# A nanobody against a PemK/MazF family toxin

The target is a type II toxin-antitoxin system PemK/MazF family toxin from Euzebyales.

Target sequence: MVSRGEIHWHEVEEAGRRPVLVLTADALAPVLRRVLVAGLTTTVRGVDTEVAVGSDDGLPRDGAVNLLDVRGVPAALLVERLAVLRPDRMRAVWTRWRSPPDADR

Starting nanobody, numbered sequentially rather than by an antibody scheme: QVQLQESGGGLVQAGGSLRLSCAASGNTSSIFEMGWYRQAPGKERELVASIFSDGAAYYADSVKGRFTISRDNAKNTVYLQMNSLKPEDTAVYYCAASVLNIVGDEITVAPGFDYWGQGTQVTVSS

The predicted pose of the binder on its target:
């Protein structure tokens, strides 16, 4: 079972594991229990679709949540919890995800 | 595929309350988040609150403690209860919805909200 704000290793077939942030619990996948996740990257570009994360969040390296990489994945493929973001950091994720830079254009 | 209709706006004195409603129709089963934005004259549209299909809710700092977002899944309707209203809350309030894109067994989500309502005016007089 996974919860919003947790960072997990996501097992990606033969490609290995990628860190992802859980955005929602599995509420919308009736056949396969799926959760909505955003990928993490260590190649941080500083753009509006990224939220910086790092050692203050319990991660071994600095990086960013990439809000252009949001997908539903089976909960069974989230194999190991790495960290849990603080509520204030999750709020920054929500704000960035829901307030794109060109929303009024 | 989704249409949003706001209602409940109007004129209210400072300190008063209003309840906004947003009814969704069309392909509503794919909606996983609905929210409220507002835009005052001469200002940028700003996020007010949103609620996910699992009931988790988020609020902007300026309204936290005064506004409550809730949902009725059976009616595909989201509500914004606005208490302790201030003149600064005067704006057009827009409902927005985000949907899951399901293709085969893949689920993806665009970064912004996919659908928007026409807006409802809220005016708070001093």
């Amino acid at each position: 079972m996974v919860s919003r704000g947790e960072i997990h290793w996501h097992e990606v077939e033969e490609a290995g594991r990628r860190p992802v942030l859980v955005l929602t619990a599995d509420a919308l996948a009736p056949v396969l229990r799926r959760v909505l996740v955003a990928g993490l990257t260590t190649t941080v570009r500083g753009v509006d679709t990224e939220v910086a994360v790092g050692s203050d969040d319990g991660l071994p390296r600095d990086g960013a949540v990439n809000l252009l990489d949001v997908r539903g994945v089976p909960a069974a493929l989230l194999v190991e919890r790495l960290a849990v973001l603080r509520p204030d950091r999750m709020r920054a994720v929500w704000t960035r995800w829901r307030s794109p830079p060109d929303a009024d254009r | 595929q989704v249409q949003l209709q706001e209602s409940g706006g109007g004129l209210v004195q400072a300190g008063g309350s209003l309840r906004l409603s947003c009814a969704a129709s069309g392909n509503t089963s794919s909606i996983f988040e609905m929210g409220w934005y507002r835009q005052a004259p001469g200002k940028e549209r700003e996020l007010v609150a949103s609620i996910f299909s699992d009931g988790a809710a988020y609020y902007a700092d300026s309204v936290k403690g005064r506004f409550t977002i809730s949902r009725d899944n059976a009616k595909n309707t989201v509500y914004l209860q606005m208490n302790s209203l201030k003149p600064e809350d005067t704006a057009v309030y827009y409902c927005a919805a985000s949907v899951l894109n399901i293709v085969g067994d893949e689920i993806t989500v665009a970064p912004g909200f996919d659908y928007w309502g026409q807006g409802t005016q809220v005016t708070v007089s001093s």

All structures and binding outcomes here are computed, and none has experimental support.

## Around target Arg98

Summary line for binder mutations Glu33Arg, Tyr58Phe and Gly112His: predicted binding moves downward. The mutant has no reliable modelled placement on the target. In the parent, Glu33 in CDR1 makes a salt bridge with target Arg98, and the Gly112 backbone in CDR3 hydrogen-bonds to that same arginine. Charge repulsion and crowding there are plausible, though neither can be separated from the change at Tyr58. The starting design remains the parent.

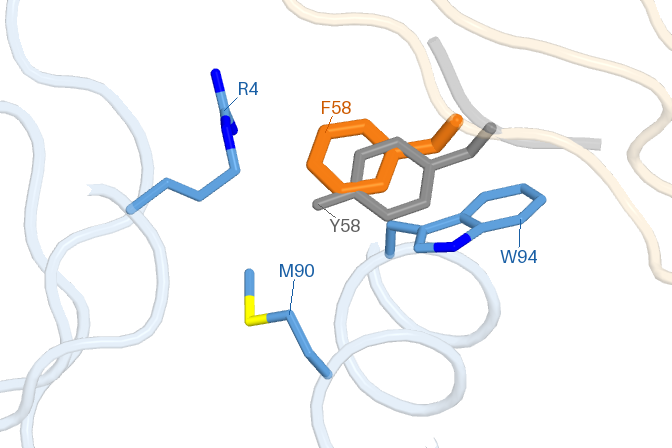
Tyr58Phe near target Arg4, Met90 and Trp94, with the old side chain gray, the new one orange and target residues blue. Each close-up shows one of several predicted models, with close polar atoms joined by dashes; the discussion ignores those that don't recur across predictions.

With Phe113Trp introduced in CDR3, predicted affinity rises, and this mutant becomes the parent. Both rings lie against target Arg98, but the larger indole probably offers a better surface for the flat, charged end of arginine. Binder Glu33 also gains a hydrogen bond to target Trp97, while Phe52 loses touch with Trp97 and Val109 with target Leu36.

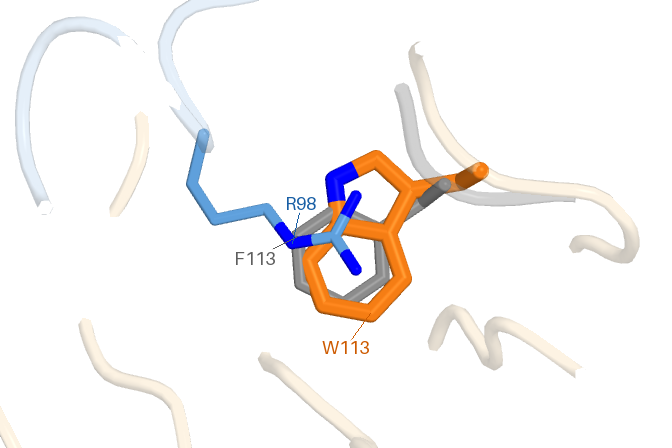
Phe113Trp beside target Arg98.

## CDR2 and the CDR3 contacts near target Leu28

After Tyr58Phe, Leu100Phe and Ile107Val, the binder is predicted to hold the target more tightly than the parent does. In CDR2, Phe58 keeps the tyrosine's contacts with target Arg4 and Trp94. In CDR3, Phe100 extends from target Leu28 to Ala29, and Val107 adds Leu28 while keeping its backbone hydrogen bond with target Gly72. Broader nonpolar contact may explain the gain. All three mutations carry forward.

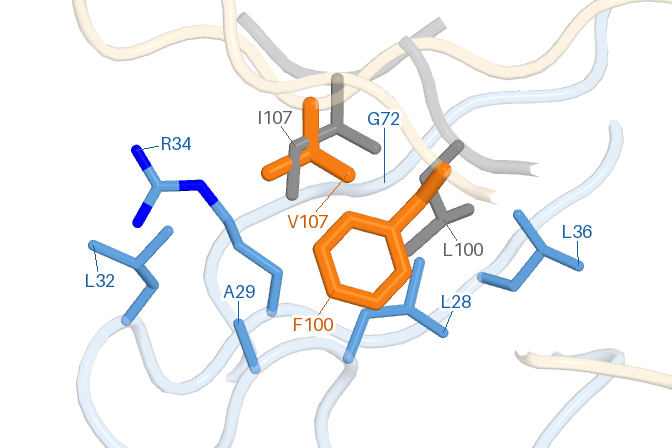
Ile107Val and Leu100Phe among target Leu28, Ala29, Leu32, Arg34 and Gly72.

It would seem that Ala56Gly with Ala110Arg leaves predicted affinity higher, so both are kept. Gly56 in CDR2 gives up most of the alanine's contact with target Arg4, and Arg110 in CDR3 only grazes target Trp97. These contacts explain little. Binder Phe58 now also reaches target Met90 and Arg91, which may reflect a better-seated CDR2, although some contacts elsewhere are lost.

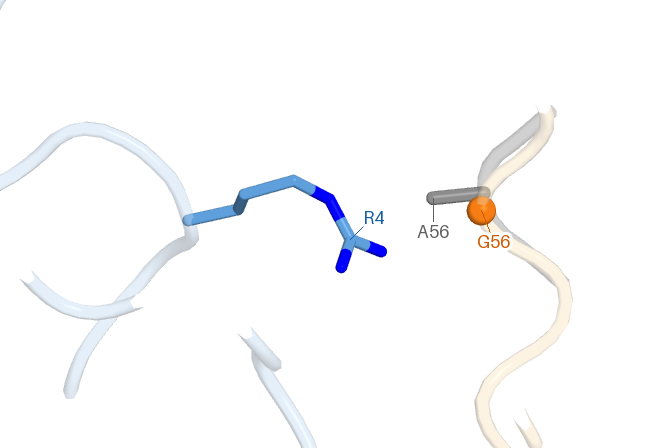
Ala56Gly next to target Arg4.

Quick pass on Glu33Lys, Phe52Met and Val107Asp: they seem to hurt predicted binding badly, and the parent stays. No dependable complex emerges. Lys33 reverses the charge facing target Arg98, Met52 removes the ring beside target Thr24, and Asp107 brings a charge to a spot next to target Leu28. Any of these could contribute.

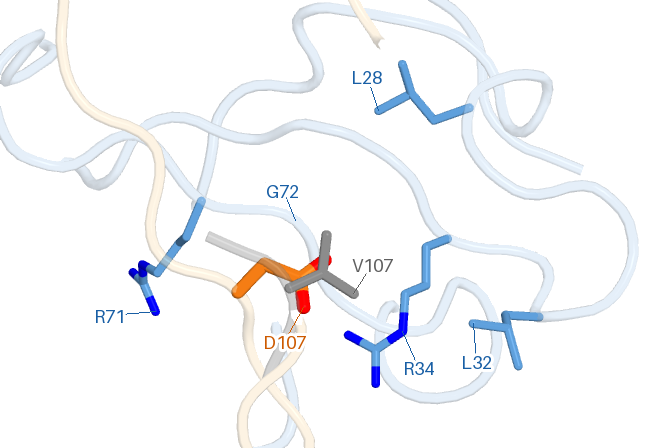
Val107Asp with target Leu28, Leu32, Arg34 and Gly72.

Summary line for Phe100Leu, Val107Ile and Trp113Phe: predicted binding moves sharply downward. Each restored residue keeps the same target partners, and binder Phe58 loses target Arg91. The contacts hardly account for so large a drop, but it agrees with the earlier preference for Trp113. The parent is unchanged.

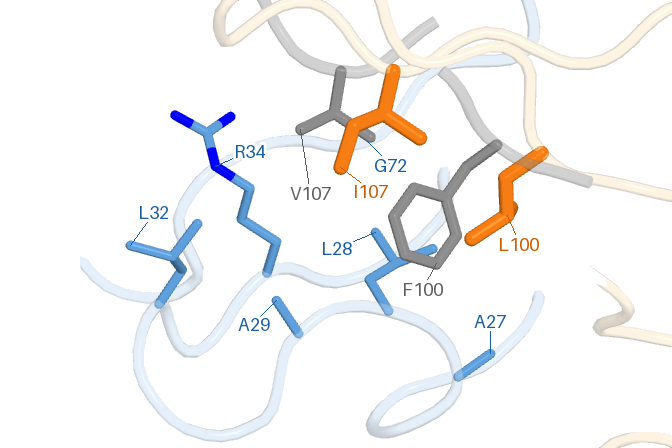
Val107Ile and Phe100Leu near target Leu28, Leu32, Arg34 and Gly72.

With Gly56Ala, Phe58Tyr and Trp113Phe introduced, predicted affinity falls steeply, and none is kept. Ala56 makes only marginal contact with target Arg4. Tyr58 retains target Arg4 and Trp94 but loses Met90 and Arg91. Its hydroxyl may fit poorly there, though the smaller ring against target Arg98 could account for much of the loss.

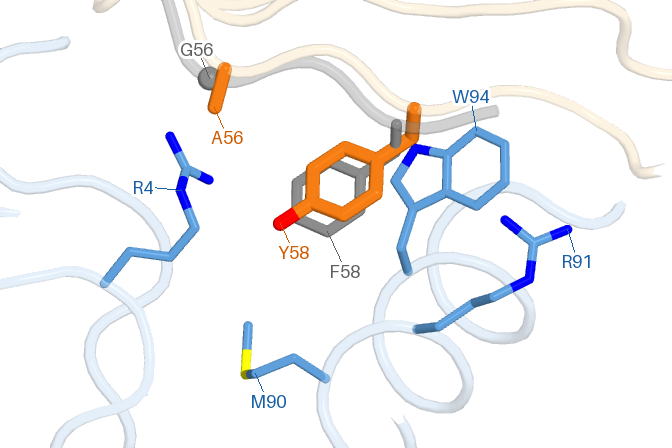
Phe58Tyr and Gly56Ala with target Arg4, Met90, Arg91 and Trp94.

## CDR3 beside target Trp97

After Ser98Lys alone, the binder is predicted to grip far more loosely than the parent, which is retained. Binder Ser98 hydrogen-bonds to target Arg98, whereas the lysine rests against target Trp97. The binder shifts, and its Leu47 and Ser50 lose target Trp94. A long, positive side chain apparently suits this spot beside an arginine much less than a small hydroxyl does.

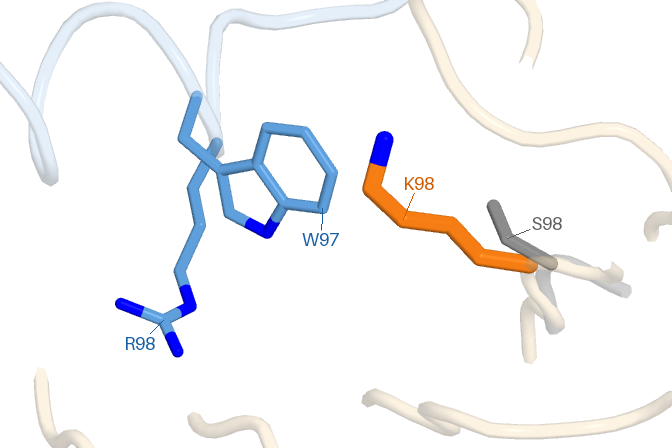
Binder Ser98Lys beside target Trp97 and Arg98.

It would seem that Ser29Phe, Val103Arg and Pro111Met leave predicted affinity higher, making this mutant the parent. Positions 29 in CDR1 and 103 in CDR3 have no lasting target contact before or after. Pro111 only brushes target Leu68, whereas Met111 reaches target Thr49, Leu67 and Trp97 and hydrogen-bonds to Arg98 through its backbone. The flexible, nonpolar methionine is the likeliest contributor, although it is not tested alone.

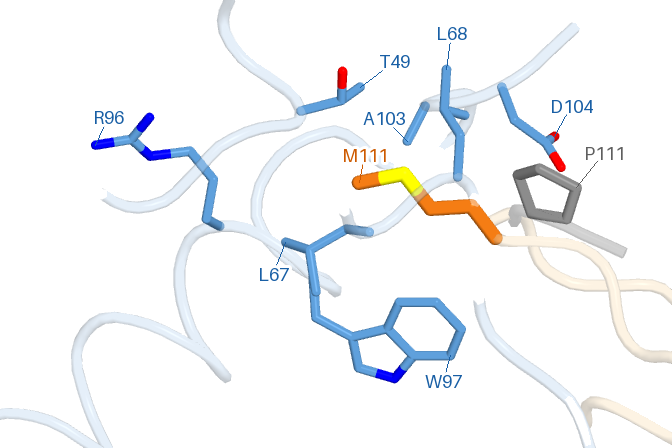
Pro111Met among target Thr49, Leu67, Leu68 and Trp97.

Quick pass on Phe58Tyr, Val107Ile and Met111Pro: they seem to hurt predicted binding and are dropped. Pro111 keeps the backbone bond to target Arg98 and touches Arg105, but gives up Thr49, Leu67 and Trp97. Tyr58 loses target Arg4 and Met90, while Ile107 has the same partners as valine. Lost side-chain contact at 58 and 111 is a reasonable explanation.

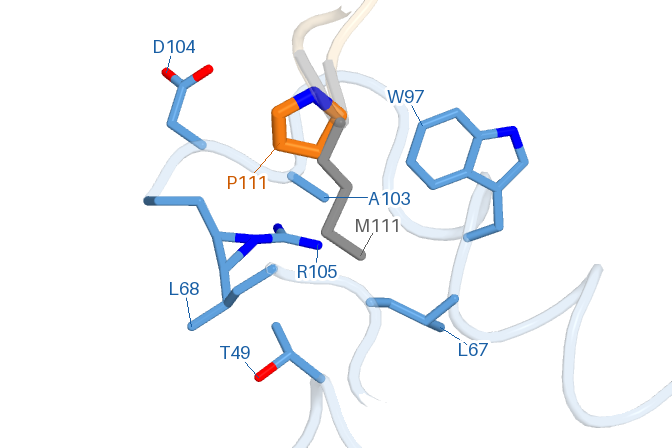
Met111Pro with target Thr49, Leu67, Trp97 and Arg105.

Summary line for Ser50Met, Val107Gln and Met111Ser: predicted binding moves strongly downward, so the parent stands. The mutant finds no trustworthy position on the target. Met50 in CDR2 lacks the hydroxyl that bonds to target Trp94, Gln107 makes a nonpolar position polar, and Ser111 is probably too short to reach target Leu67. Their separate effects are unknown.

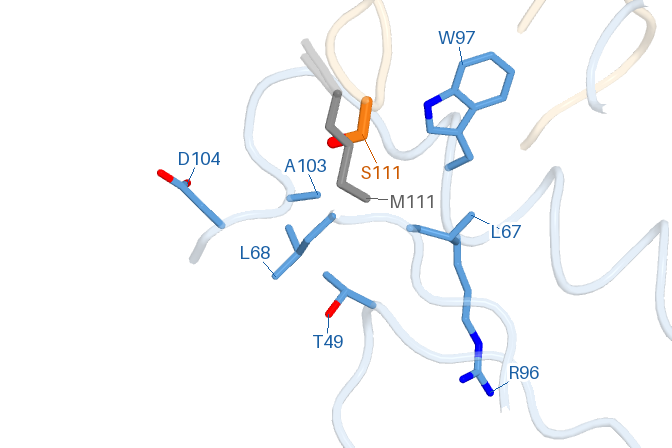
Met111Ser near target Thr49, Leu67 and Trp97.

## CDR2 along target Arg4, Thr24 and Trp94

With Gly56Leu, Tyr59Lys and Phe100Ile introduced, predicted affinity falls substantially, and the parent is kept. Leu56 leans on target Arg4, but binder Asp54 loses its salt bridge to that residue, perhaps through crowding. Lys59 preserves the backbone bond to target Arg91 while bringing a like charge near it. Ile100 keeps target Leu28 but lacks the phenylalanine's reach to Leu32.

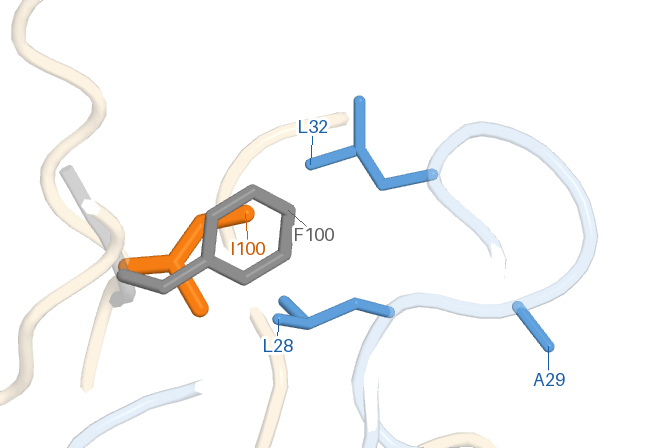
Phe100Ile with target Leu28, Ala29 and Leu32.

After Phe52Tyr, Tyr59Asp and Phe100Ile, the binder is predicted to hold on more loosely than the parent, despite new contacts. Tyr52 adds target Arg4 to Thr24, and Asp59 forms a salt bridge with target Arg91. Ile100 again misses target Leu32, which may outweigh those additions. None carries forward.

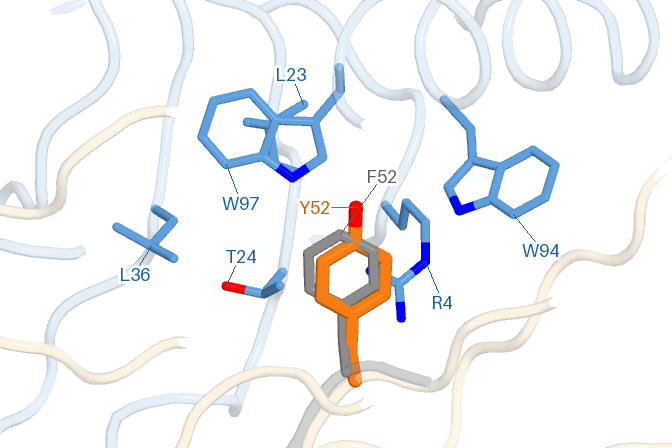
Phe52Tyr near target Arg4, Thr24 and Trp94.

It would seem that Phe52Leu, Gly56Ile and Tyr59Glu leave predicted affinity much lower, and they are set aside. Leu52 adds target Trp94, Ile56 presses against target Arg4, and Glu59 keeps just the backbone bond to target Arg91. Meanwhile binder Phe32 and Glu33 lose target Trp97, and framework Leu47 loses Trp94. The CDR2 changes appear to disturb the fit around these tryptophans.

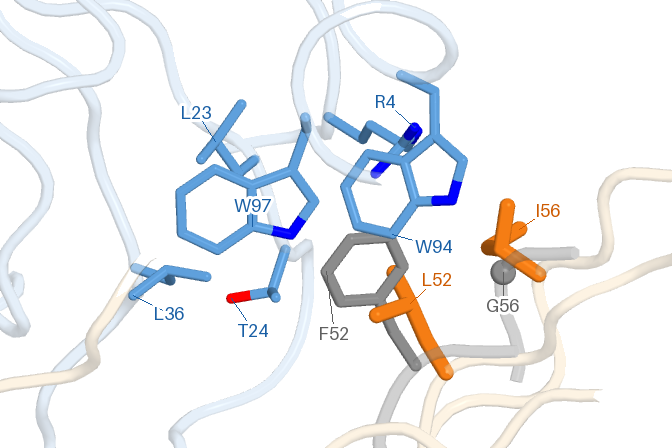
Phe52Leu and Gly56Ile with target Arg4, Thr24, Trp94 and Trp97.

Quick pass on Ser50Ile, Phe52Met and Trp113Glu: they seem to hurt predicted binding severely, leaving the parent in place. Ile50 touches target Trp94 without the serine's hydrogen bond, and Met52 trades target Thr24 for Trp94. Glu113 scarcely meets target Arg98 despite its opposite charge, suggesting that a broad ring serves this position better than an acid.

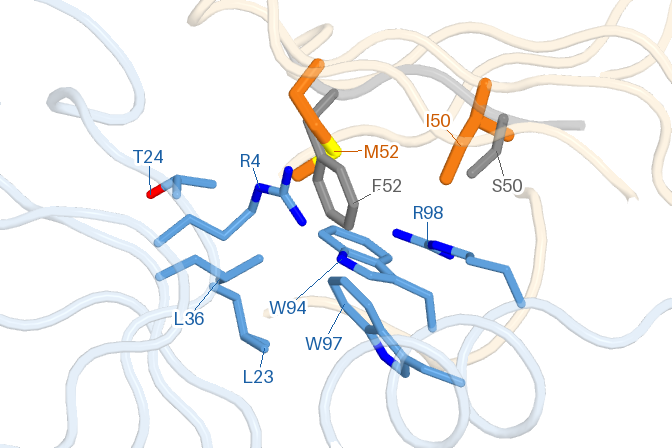
Phe52Met and Ser50Ile near target Thr24, Trp94, Trp97 and Arg98.

## CDR3 from target Arg34 to Arg98

Summary line for Gly112Tyr alone: predicted binding moves steeply downward, and glycine stays. The backbone hydrogen bond to target Arg98 disappears, and the tyrosine only skims Arg98 and target Ala103. The loop probably needs glycine's small size or backbone freedom here, which would also fit the earlier result with His112.

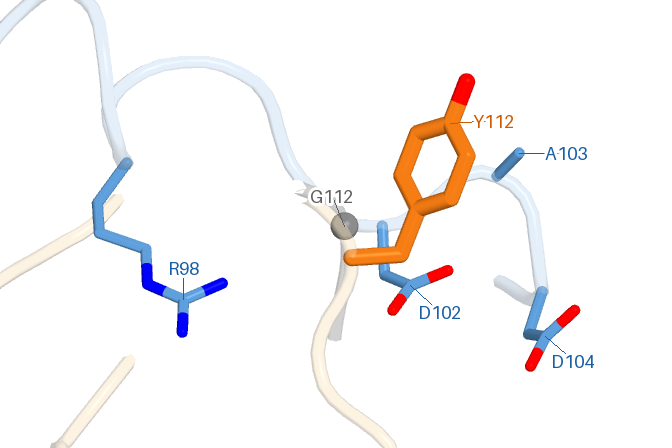
Gly112Tyr beside target Arg98, Ala103 and Asp104.

With Phe52Leu, Asp105Phe and Val109Leu introduced, predicted affinity falls markedly, so the parent continues. Phe105 loses the backbone bond to target Arg34 and makes little contact in return. Leu109 keeps target Val70 but exchanges Leu36 for Trp97, and Leu52 moves from target Thr24 to Trp94. As in the other Leu52 mutant, binder Phe32 and Glu33 lose Trp97, hinting that position 52 shares the blame.

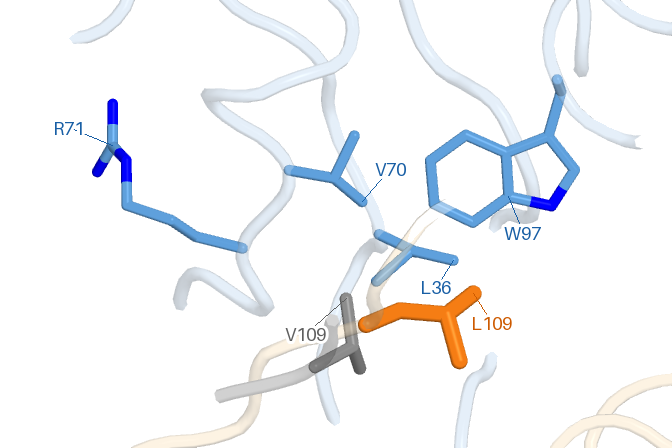
Val109Leu with target Leu36, Val70 and Trp97.

After Met111Leu and Trp113Phe, the binder is predicted to hold the target more loosely than the parent, and neither is adopted. Leu111 keeps target Trp97 and the backbone bond to Arg98 but misses Thr49 and Leu67, presumably because it is shorter and branched. Phe113 still meets target Arg98, with a smaller ring.

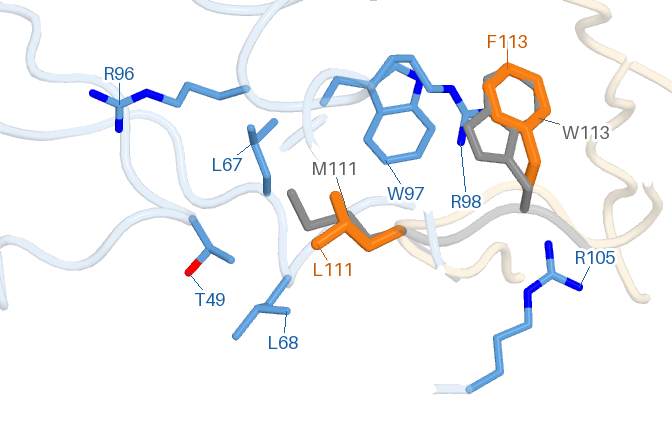
Met111Leu and Trp113Phe near target Thr49, Leu67, Trp97 and Arg98.

## The whole interface

The best design carries Ser29Phe, Ala56Gly, Tyr58Phe, Leu100Phe, Val103Arg, Ile107Val, Ala110Arg, Pro111Met and Phe113Trp. It is predicted to bind far better than the starting nanobody, with a confidently modelled interface.

Best sequence: QVQLQESGGGLVQAGGSLRLSCAASGNTFSIFEMGWYRQAPGKERELVASIFSDGGAFYADSVKGRFTISRDNAKNTVYLQMNSLKPEDTAVYYCAASVFNIRGDEVTVRMGWDYWGQGTQVTVSS

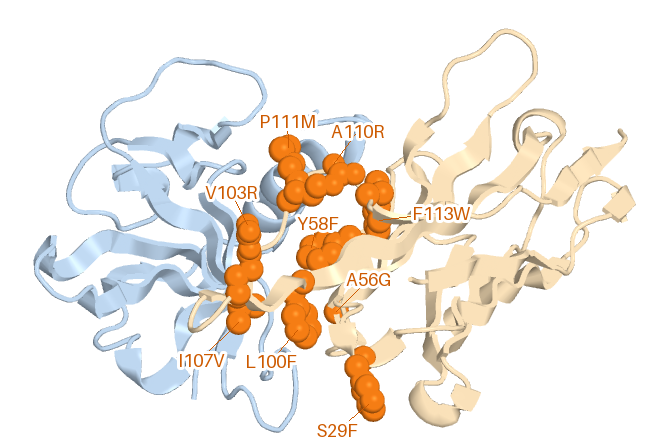
The final complex, with the target pale blue, the binder pale orange and side chains that differ from the start as orange spheres.

The predictions favor a binder built around target Arg98. That residue takes a salt bridge from Glu33, a broad ring from Trp113, and hydrogen bonds from Ser98 and the backbones of Met111 and Gly112. Single mutations support tryptophan at 113, serine at 98 and glycine at 112. The other preferences are less certain because they come from combined changes.

In CDR3, the models favor a long, unbranched nonpolar residue at 111 for target Thr49, Leu67 and Trp97, and an aromatic ring at 100 for target Leu28 and Leu32. Compact valines suit 107, whose backbone pairs with target Gly72, and 109, against target Leu36 and Val70. In CDR2, they favor Ser50 and Phe58 at target Trp94, Phe52 at target Thr24, and glycine at 56. Salt bridges flank these contacts, linking binder Asp54, Asp61 and Arg110 to target Arg4, Arg91 and Asp104, respectively.

The predictions disfavor positive charge at binder positions 33 and 98, bulk at 50, 56 and 112, polar side chains at 107, and loss of the ring at 52, 100 or 113. Added contacts do not ensure better predicted binding, especially when those around target Trp94, Trp97 and Arg98 are lost in exchange.